Ranking mutations in an antibody Fv against Strongyloidea alpha-galactosidase

Target, alpha-galactosidase from Strongyloidea (possibly a single domain): MSNDLRVIAPEFRRILLNRDVIAIDQDPLGRMGRLMAYMSGISIYVKSITPVYAYDTSFAIAMLNRRNRTNAVQLRLRNLGLTNGRGYLLKNLWSNTPVITVYPSHTLRLRVPATGASMYRAELIKPA

Starting Fv, numbered sequentially along each chain: VH: QVQLQESGPGLVKPSQTLSLTCSFSGFPSPASMGWLGWIRQPSGKGLEWLAYIDYKGNLEYNPSLKSRLTISKDTSKNQVSLKITSVTAADTAVYFCAREDNSHLDIWGQGTLVTVSS VL: DIQMTQSTSSLSASVGDRVTITCRASQRIGTSVAWYQQKPGKAVKLLIYYASVLYSGVPSRFSGSGSGTDYTLTISSLQQEDFATYFCQQIYDDPPTFGQGTKLEIK

Structure prediction before any mutation:
Amino acid sequence: MSNDLRVIAPEFRRILLNRDVIAIDQDPLGRMGRLMAYMSGISIYVKSITPVYAYDTSFAIAMLNRRNRTNAVQLRLRNLGLTNGRGYLLKNLWSNTPVITVYPSHTLRLRVPATGASMYRAELIKPA
Amino acid sequence: QVQLQESGPGLVKPSQTLSLTCSFSGFPSPASMGWLGWIRQPSGKGLEWLAYIDYKGNLEYNPSLKSRLTISKDTSKNQVSLKITSVTAADTAVYFCAREDNSHLDIWGQGTLVTVSS
Amino acid sequence: DIQMTQSTSSLSASVGDRVTITCRASQRIGTSVAWYQQKPGKAVKLLIYYASVLYSGVPSRFSGSGSGTDYTLTISSLQQEDFATYFCQQIYDDPPTFGQGTKLEIK
């Protein structure tokens, strides 16, 4: 898969230069993202990232929509590998909204724009 | 701080087109707009979703009203607009602008009342 | 479409009371429910998402519960500022659909 950003449309280059997205790509854990689901024309990738507590990692979630229409997906977090019952702080990397707390049993309903992408950071909540 | 403010005509005659504007401010980037939408509440009834639009112009309409609705944006003015054609008394409602992020509506405007009357 | 039903249109209560507001979905939606507070002339506020998770800045006297089809919003010790209308929303699927609201009134 080519990573040459210089031939990509300017709006996609701005996405790839987002500081939060760059931090996920450069995460010290060094693990690769995996395709975890495909539904409604949307590919869902999950990458293990830091912080890590007792061998349970935090995660990044990326969704790519290759269709020419906006589609919604329903993502049960447990099915993506987010299985720690303590929960995760979910940040939408495109928006500057407050993080929300999510749990493995939750199902996120997310819209992914036509030919677009969405990306989230799910930081594992620190043990007590 | 993110703010949404609706404005509308207050009174519209039957068969005319109702035009609404949502002015927004405080989004740190265009993408942080998320999905801006219109929700209405007729007197004594529940909330009804009408349409969503995102910063790139992707849009969705309520299928039961789609033939009468047009949502648009003007990012240079930080505005999202909704038009409803061929209005009747059933379109009398308070109209809200709201932002969806992560499945729920975390930012709302104060609402604007529109009455359809002769 | 998923129908959300709030069978009680209004409730009377006093400051200090424990109040429970209910909502039912027409199909199983797990924990995919949000709760909102509406006051006339003011912006609607998000209180609870995913049935039970308190939104940032919302007082801890608010809580939510439920899974499957039946959901509740509870105010443990009612304050003067809590007299408002409360709506549930399913956040499971499109289109977004809402309960008709429960108005919480003094006395």

All structures here were predicted, and every binding outcome was computed from them rather than measured.

The first candidate carried VH Y52E in CDR-H2, where the tyrosine had rested against target R111. The modelled interaction got much weaker, and the starting design remained the running best. The complex could not be placed reliably, so there were no new contacts to read. An acid beside an arginine looks attractive, but the flat ring may have given R111 a surface that glutamate could not replace.

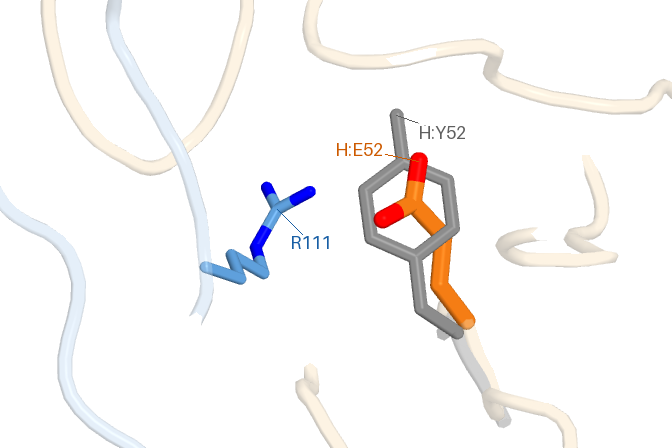
VH Y52E near target R111, overlaid on the earlier pose, with the old side chain in gray, the new one in orange and the target in blue. In every panel, a dashed line is a polar contact in that particular model; some don't hold up in repeat predictions, and the text doesn't count them.

The second candidate combined VH S29R with VL Y49W, Y50F and D93R. VH S29 had grazed target W94, and VL D93 had hydrogen-bonded to target Q74. Framework residue VL Y49 had touched target I100 and bonded to the T101 backbone, while VL Y50 in CDR-L2 had covered target V102, H106 and L108. The result was a far weaker modelled interaction with no dependable pose, and the set was dropped. Extra bulk or positive charge could have been responsible, but no single mutation could be blamed.

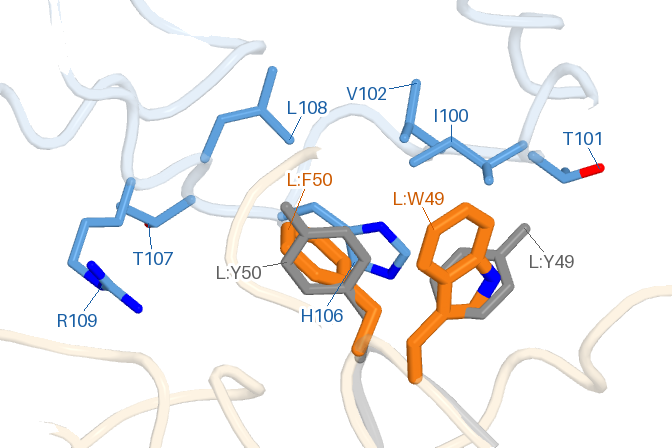
VL Y50F and Y49W on the earlier pose, with target I100, T101, V102, H106 and L108.

Next came VH Y52F, which removed only the hydroxyl from the ring lying against target R111. This weakened the modelled interaction sharply, and the tyrosine stayed. No trustworthy pose emerged. Since glutamate and phenylalanine both fared badly, the position may have needed ring and hydroxyl together, although the starting contacts showed no hydrogen bond to explain that.

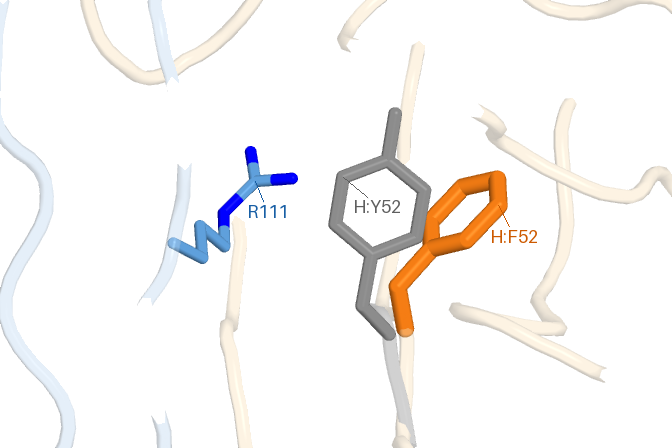
VH Y52F on the earlier pose, beside target R111.

VH D101F changed a CDR-H3 aspartate that had hydrogen-bonded to target N92, S95 and T97. The modelled interaction became much weaker, so the mutation was set aside. The binding geometry was uncertain, but phenylalanine cannot make those side-chain bonds, and in this background the loop probably depended on them.

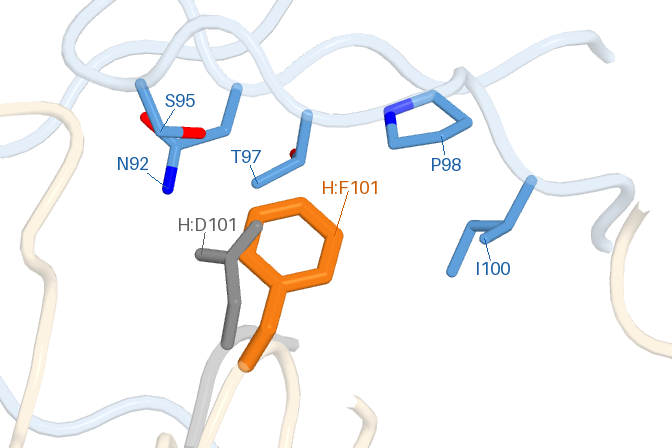
VH D101F overlaid on the earlier pose, with target N92, S95, T97, P98 and I100.

VH E60R reversed the charge of a CDR-H2 residue that had only brushed target T70. A large weakening of the modelled interaction followed, leaving the running best unchanged. There was no reliable pose to inspect. Repulsion was a plausible cause, because target R69, R109 and R111 lay in the same neighborhood.

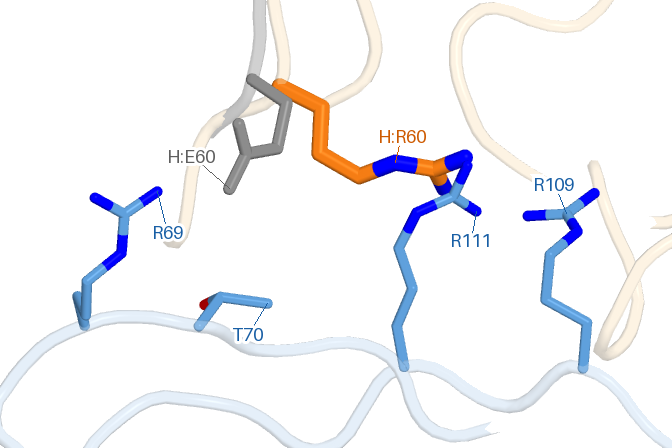
VH E60R on the earlier pose, with target R69, T70, R109 and R111.

The sixth candidate paired VL I91K and D94M in CDR-L3. The backbone of VL I91 had hydrogen-bonded to target R109, and VL D94 had formed salt bridges with target R109 and R111. The modelled interaction came out far weaker, without a settled pose, and neither mutation was kept. Removing an acid and adding a base beside these arginines probably spoiled the charge match, though the two effects were not separated.

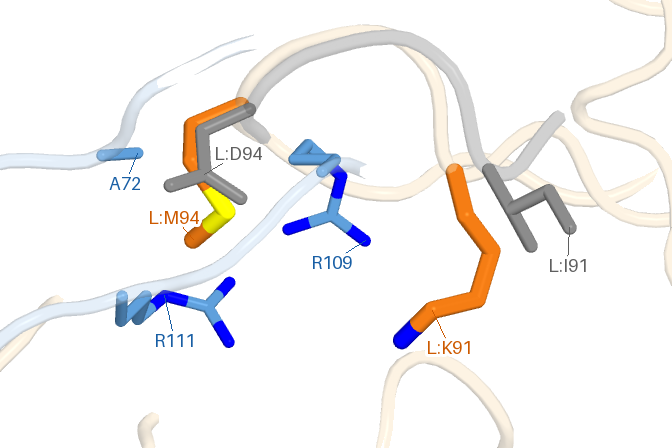
VL D94M and I91K on the earlier pose, with target A72, R109 and R111.

VH N102V and D106Y were tried together in CDR-H3, where the asparagine had leaned on target I100 and the aspartate had skimmed target T97. The modelled interaction got much stronger, and this candidate became the running best. VH V102 sat among target L90, I100, L110 and Y120, whereas VH Y106 found no consistent partner. Nearby, VH S103 made a backbone-to-backbone hydrogen bond with target R109, VH R99 reached target T97, and VL Y50 bonded to the backbone of target T107. The losses included VH Y52 against target R111 and the salt bridge from VH E100 to target R109. A branched, nonpolar valine probably suited that hydrophobic patch of strands better than an amide had, but neither mutation was tested alone.

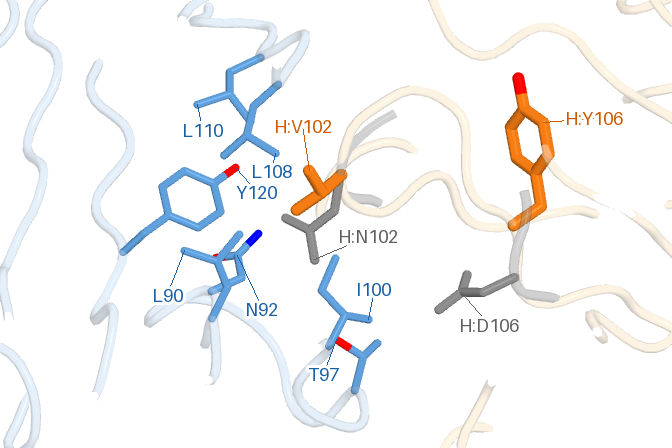
VH N102V and D106Y, with target L90, T97, I100, L108, L110 and Y120.

On that background, VL Y50R replaced a ring that had lain across target H106, T107 and L108 and bonded to the T107 backbone. It made the modelled interaction far weaker and was discarded. The prediction gave no convincing arrangement of the complex. A flexible, charged arginine was presumably a poor substitute for an aromatic face, particularly with target R109 close by.

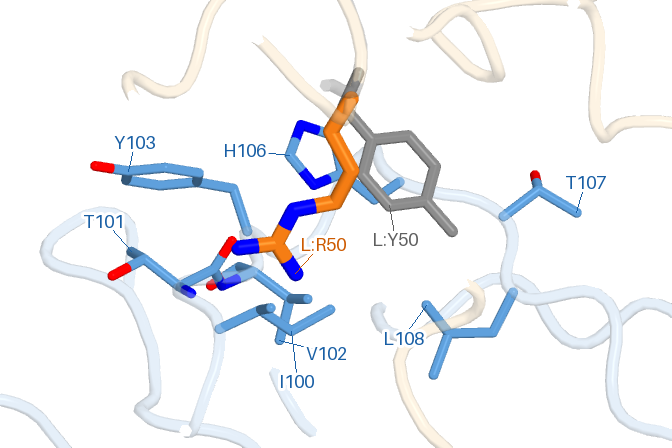
VL Y50R on the earlier pose, with target V102, Y103, H106, T107 and L108.

The ninth candidate made two CDR-H1 mutations, VH S32Y and W35Y. The serine had hydrogen-bonded to the backbone of target W94, and the tryptophan had touched target T70 and R111. The modelled interaction was about the same, so the running best stood. VH Y32 lay against target W94 and VH Y35 still met target R111. VH E100 added packing against that arginine, while VH R99 and D101 lost theirs on target T97. The gains and losses may simply have cancelled.

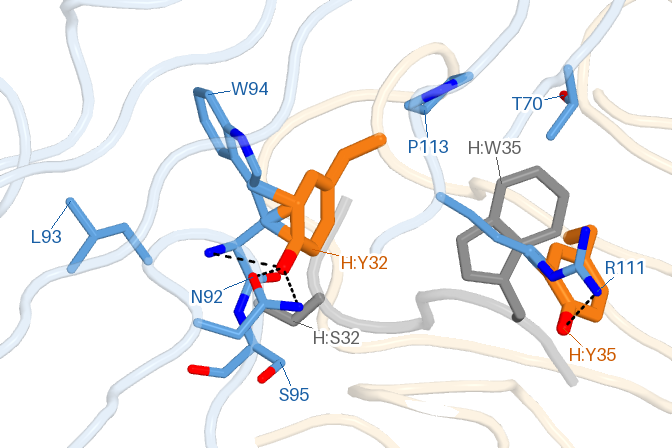
VH W35Y and S32Y, with target T70, W94, S95, R111 and P113.

VH E100D shortened the CDR-H3 acid that had formed a salt bridge with target R111. The modelled interaction got weaker, and glutamate was retained. Aspartate still made the bridge, but VH V102 lost touch with target L90. Reaching the arginine with a shorter side chain may have tugged the loop away from the hydrophobic patch.

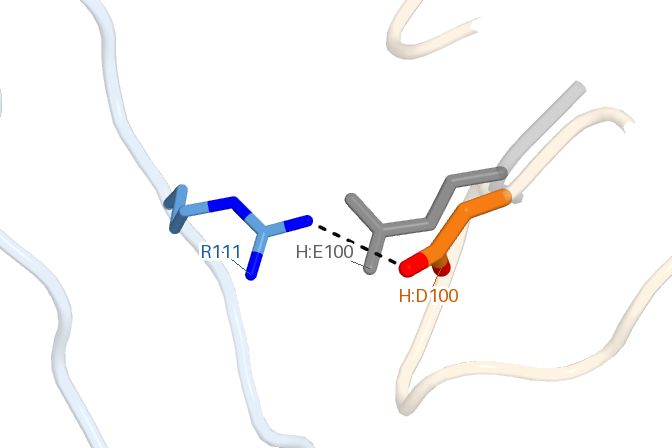
VH E100D beside target R111.

VH D101F was then tried on the running best, in which the aspartate had contacted and hydrogen-bonded to target T97 alone. This time the modelled interaction strengthened, and the mutation was carried forward. The ring lay on target T97 and P98. VL Y55 also reached target P98, VH R99 bonded to the backbone of target N96, and VH Y52 regained target R111, although VH V102 gave up target L90 and Y120. The same mutation had been very costly before VH N102V and D106Y arrived. With that pair present, the loop probably relied less on the aspartate's hydrogen bonds and could profit from a larger nonpolar surface.

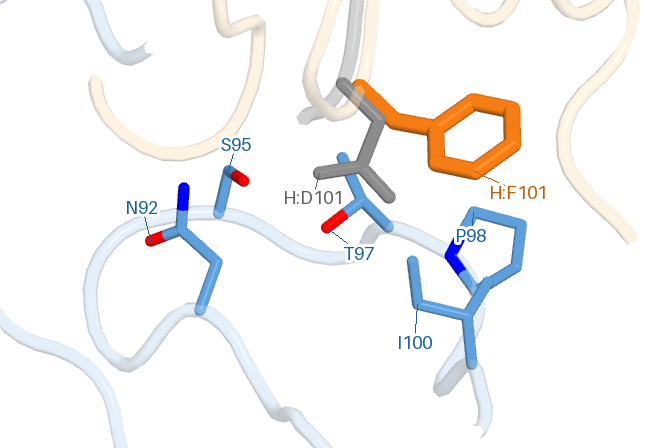
VH D101F, with target N92, S95, T97, P98 and I100.

The twelfth candidate, VH H104L, altered a CDR-H3 histidine that had made only glancing contact with target R109 and R111. A stronger modelled interaction made it the new running best. The leucine had no persistent target contact, and VH R99 stopped resting on target T97, so the contacts did not explain the gain. Leucine may have helped the loop settle into a suitable shape.

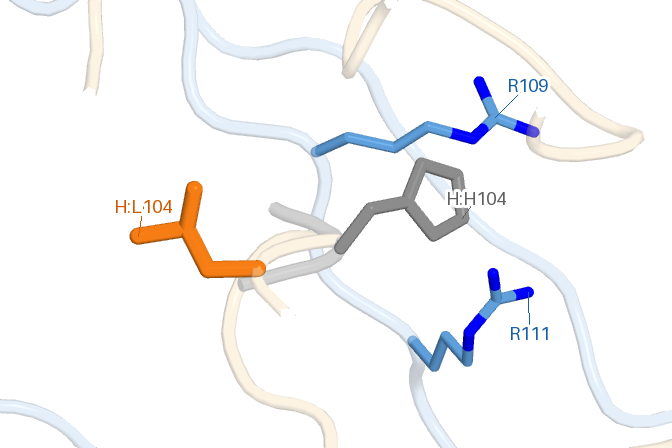
VH H104L near target R109 and R111.

The next candidate brought together VH L59T, E60D and Y106D with VL P96D. Neither VH L59 in CDR-H2 nor VL P96 in CDR-L3 had held a lasting contact, and VH E60 had only grazed target T70 and R111. VH Y106 had by then come to lie on target T97 and P98, with a hydrogen bond to the N96 backbone. The modelled interaction grew stronger, and all four mutations were kept.

VH D60 now touched target T70 and formed a salt bridge with R111, VL D96 bridged to target R109, and the backbone of VH T59 bonded to target T70. The restored VH D106 hardly reached target P98. Elsewhere, VH W35, R99 and F101 picked up target P113, P98 and K91, respectively, while CDR-H1 lost contacts at target S95 and N96. Better pairing of acids with the two arginines was the likeliest explanation, though the credit belonged to the whole set.

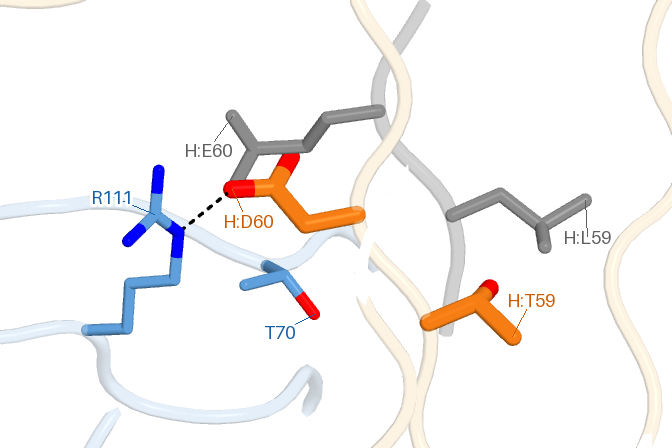
VH E60D and L59T, with target T70 and R111.

VH F101V trimmed a side chain that had spanned target K91, P98, I100 and Y120. The modelled interaction weakened, so phenylalanine stayed. Valine reached only target T97, and new contacts elsewhere, including VH W35 with target T70 and VL Y92 with target T107, did not make up the difference. In this background the position seemed to need the reach of a ring as well as nonpolar character.

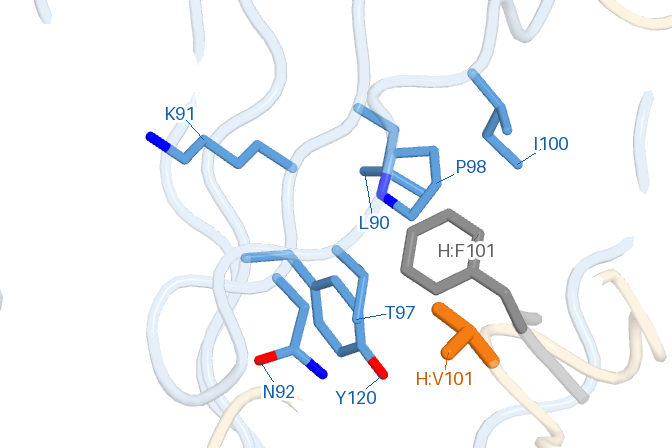
VH F101V, with target K91, T97, P98, I100 and Y120.

VL Y50F, now on its own, took the hydroxyl off the ring resting on target H106 and L108. The modelled interaction was essentially unchanged, and the running best kept its tyrosine. Phenylalanine touched the same residues. Taken with the arginine result, this suggested that the ring was what mattered, and that the second candidate had suffered from its other mutations or from a different context.

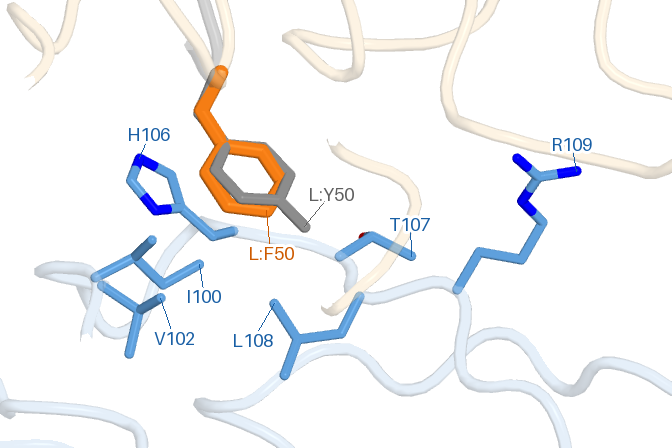
VL Y50F, with target I100, V102, H106, T107, L108 and R109.

VL I91L moved the branch point of a CDR-L3 side chain that had only just reached target R109. The modelled interaction held about level, and the mutation was not adopted. The backbone of VL L91 hydrogen-bonded to target R109 while that of VL D93 let go of it, which looked like an even exchange.

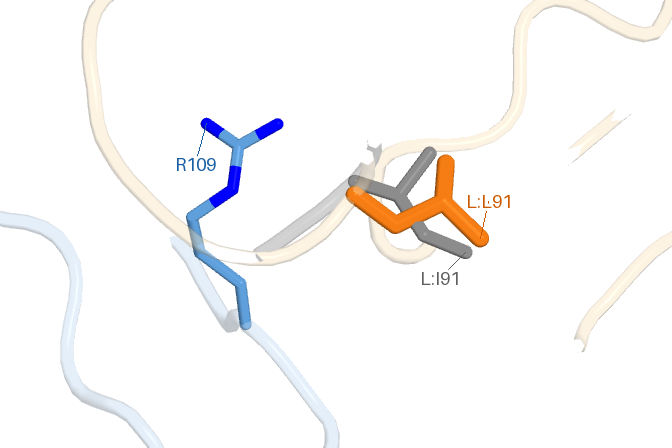
VL I91L beside target R109.

The best design overall was the thirteenth candidate, with a modelled interaction far stronger than the start's and a confidently predicted interface. It carried VH L59T, E60D, D101F, N102V and H104L plus VL P96D, with VH position 106 back at its original aspartate.

Its sequence: VH: QVQLQESGPGLVKPSQTLSLTCSFSGFPSPASMGWLGWIRQPSGKGLEWLAYIDYKGNTDYNPSLKSRLTISKDTSKNQVSLKITSVTAADTAVYFCAREFVSLLDIWGQGTLVTVSS VL: DIQMTQSTSSLSASVGDRVTITCRASQRIGTSVAWYQQKPGKAVKLLIYYASVLYSGVPSRFSGSGSGTDYTLTISSLQQEDFATYFCQQIYDDPDTFGQGTKLEIK

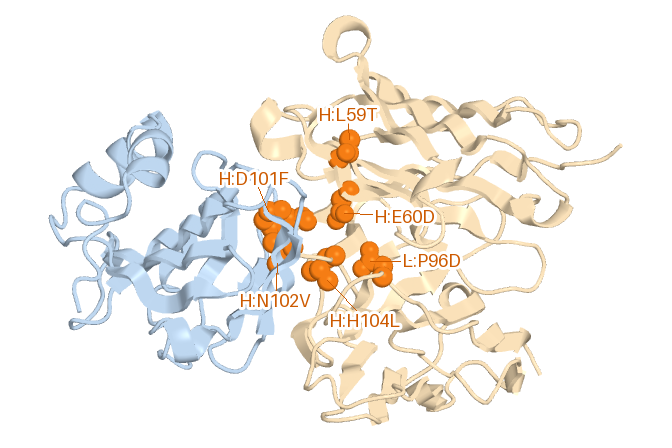
The whole final complex, with the target in pale blue, the Fv in pale orange and the side chains that differ from the start as orange spheres.

The predictions favored a binder that surrounded target R109 and R111 with acids. VH D60 and E100 paired with target R111, VL D96 with target R109, and VL D94 with both. Length mattered at VH 100, where glutamate did better than aspartate. VH W35 and Y52 added aromatic packing against target R111, and neither substitute tried at VH 52 was tolerated. Every candidate that introduced arginine or lysine had a much weaker modelled interaction, although some carried other mutations too.

The predictions also favored nonpolar cover for the patch around target I100. That meant a compact valine at VH 102 against target L90, I100, L108 and L110, a leucine at VH 104, and a large ring at VH 101, which helped only after the loop around it had changed. VL Y49 bordered the same patch, and either tyrosine or phenylalanine served at VL 50 against target H106 and L108. The things to avoid were positive charge near the target's arginines, loss of the tyrosine at VH 52 or the ring at VL 50, and shorter side chains at VH 100 or 101 once CDR-H3 lay on the hydrophobic patch.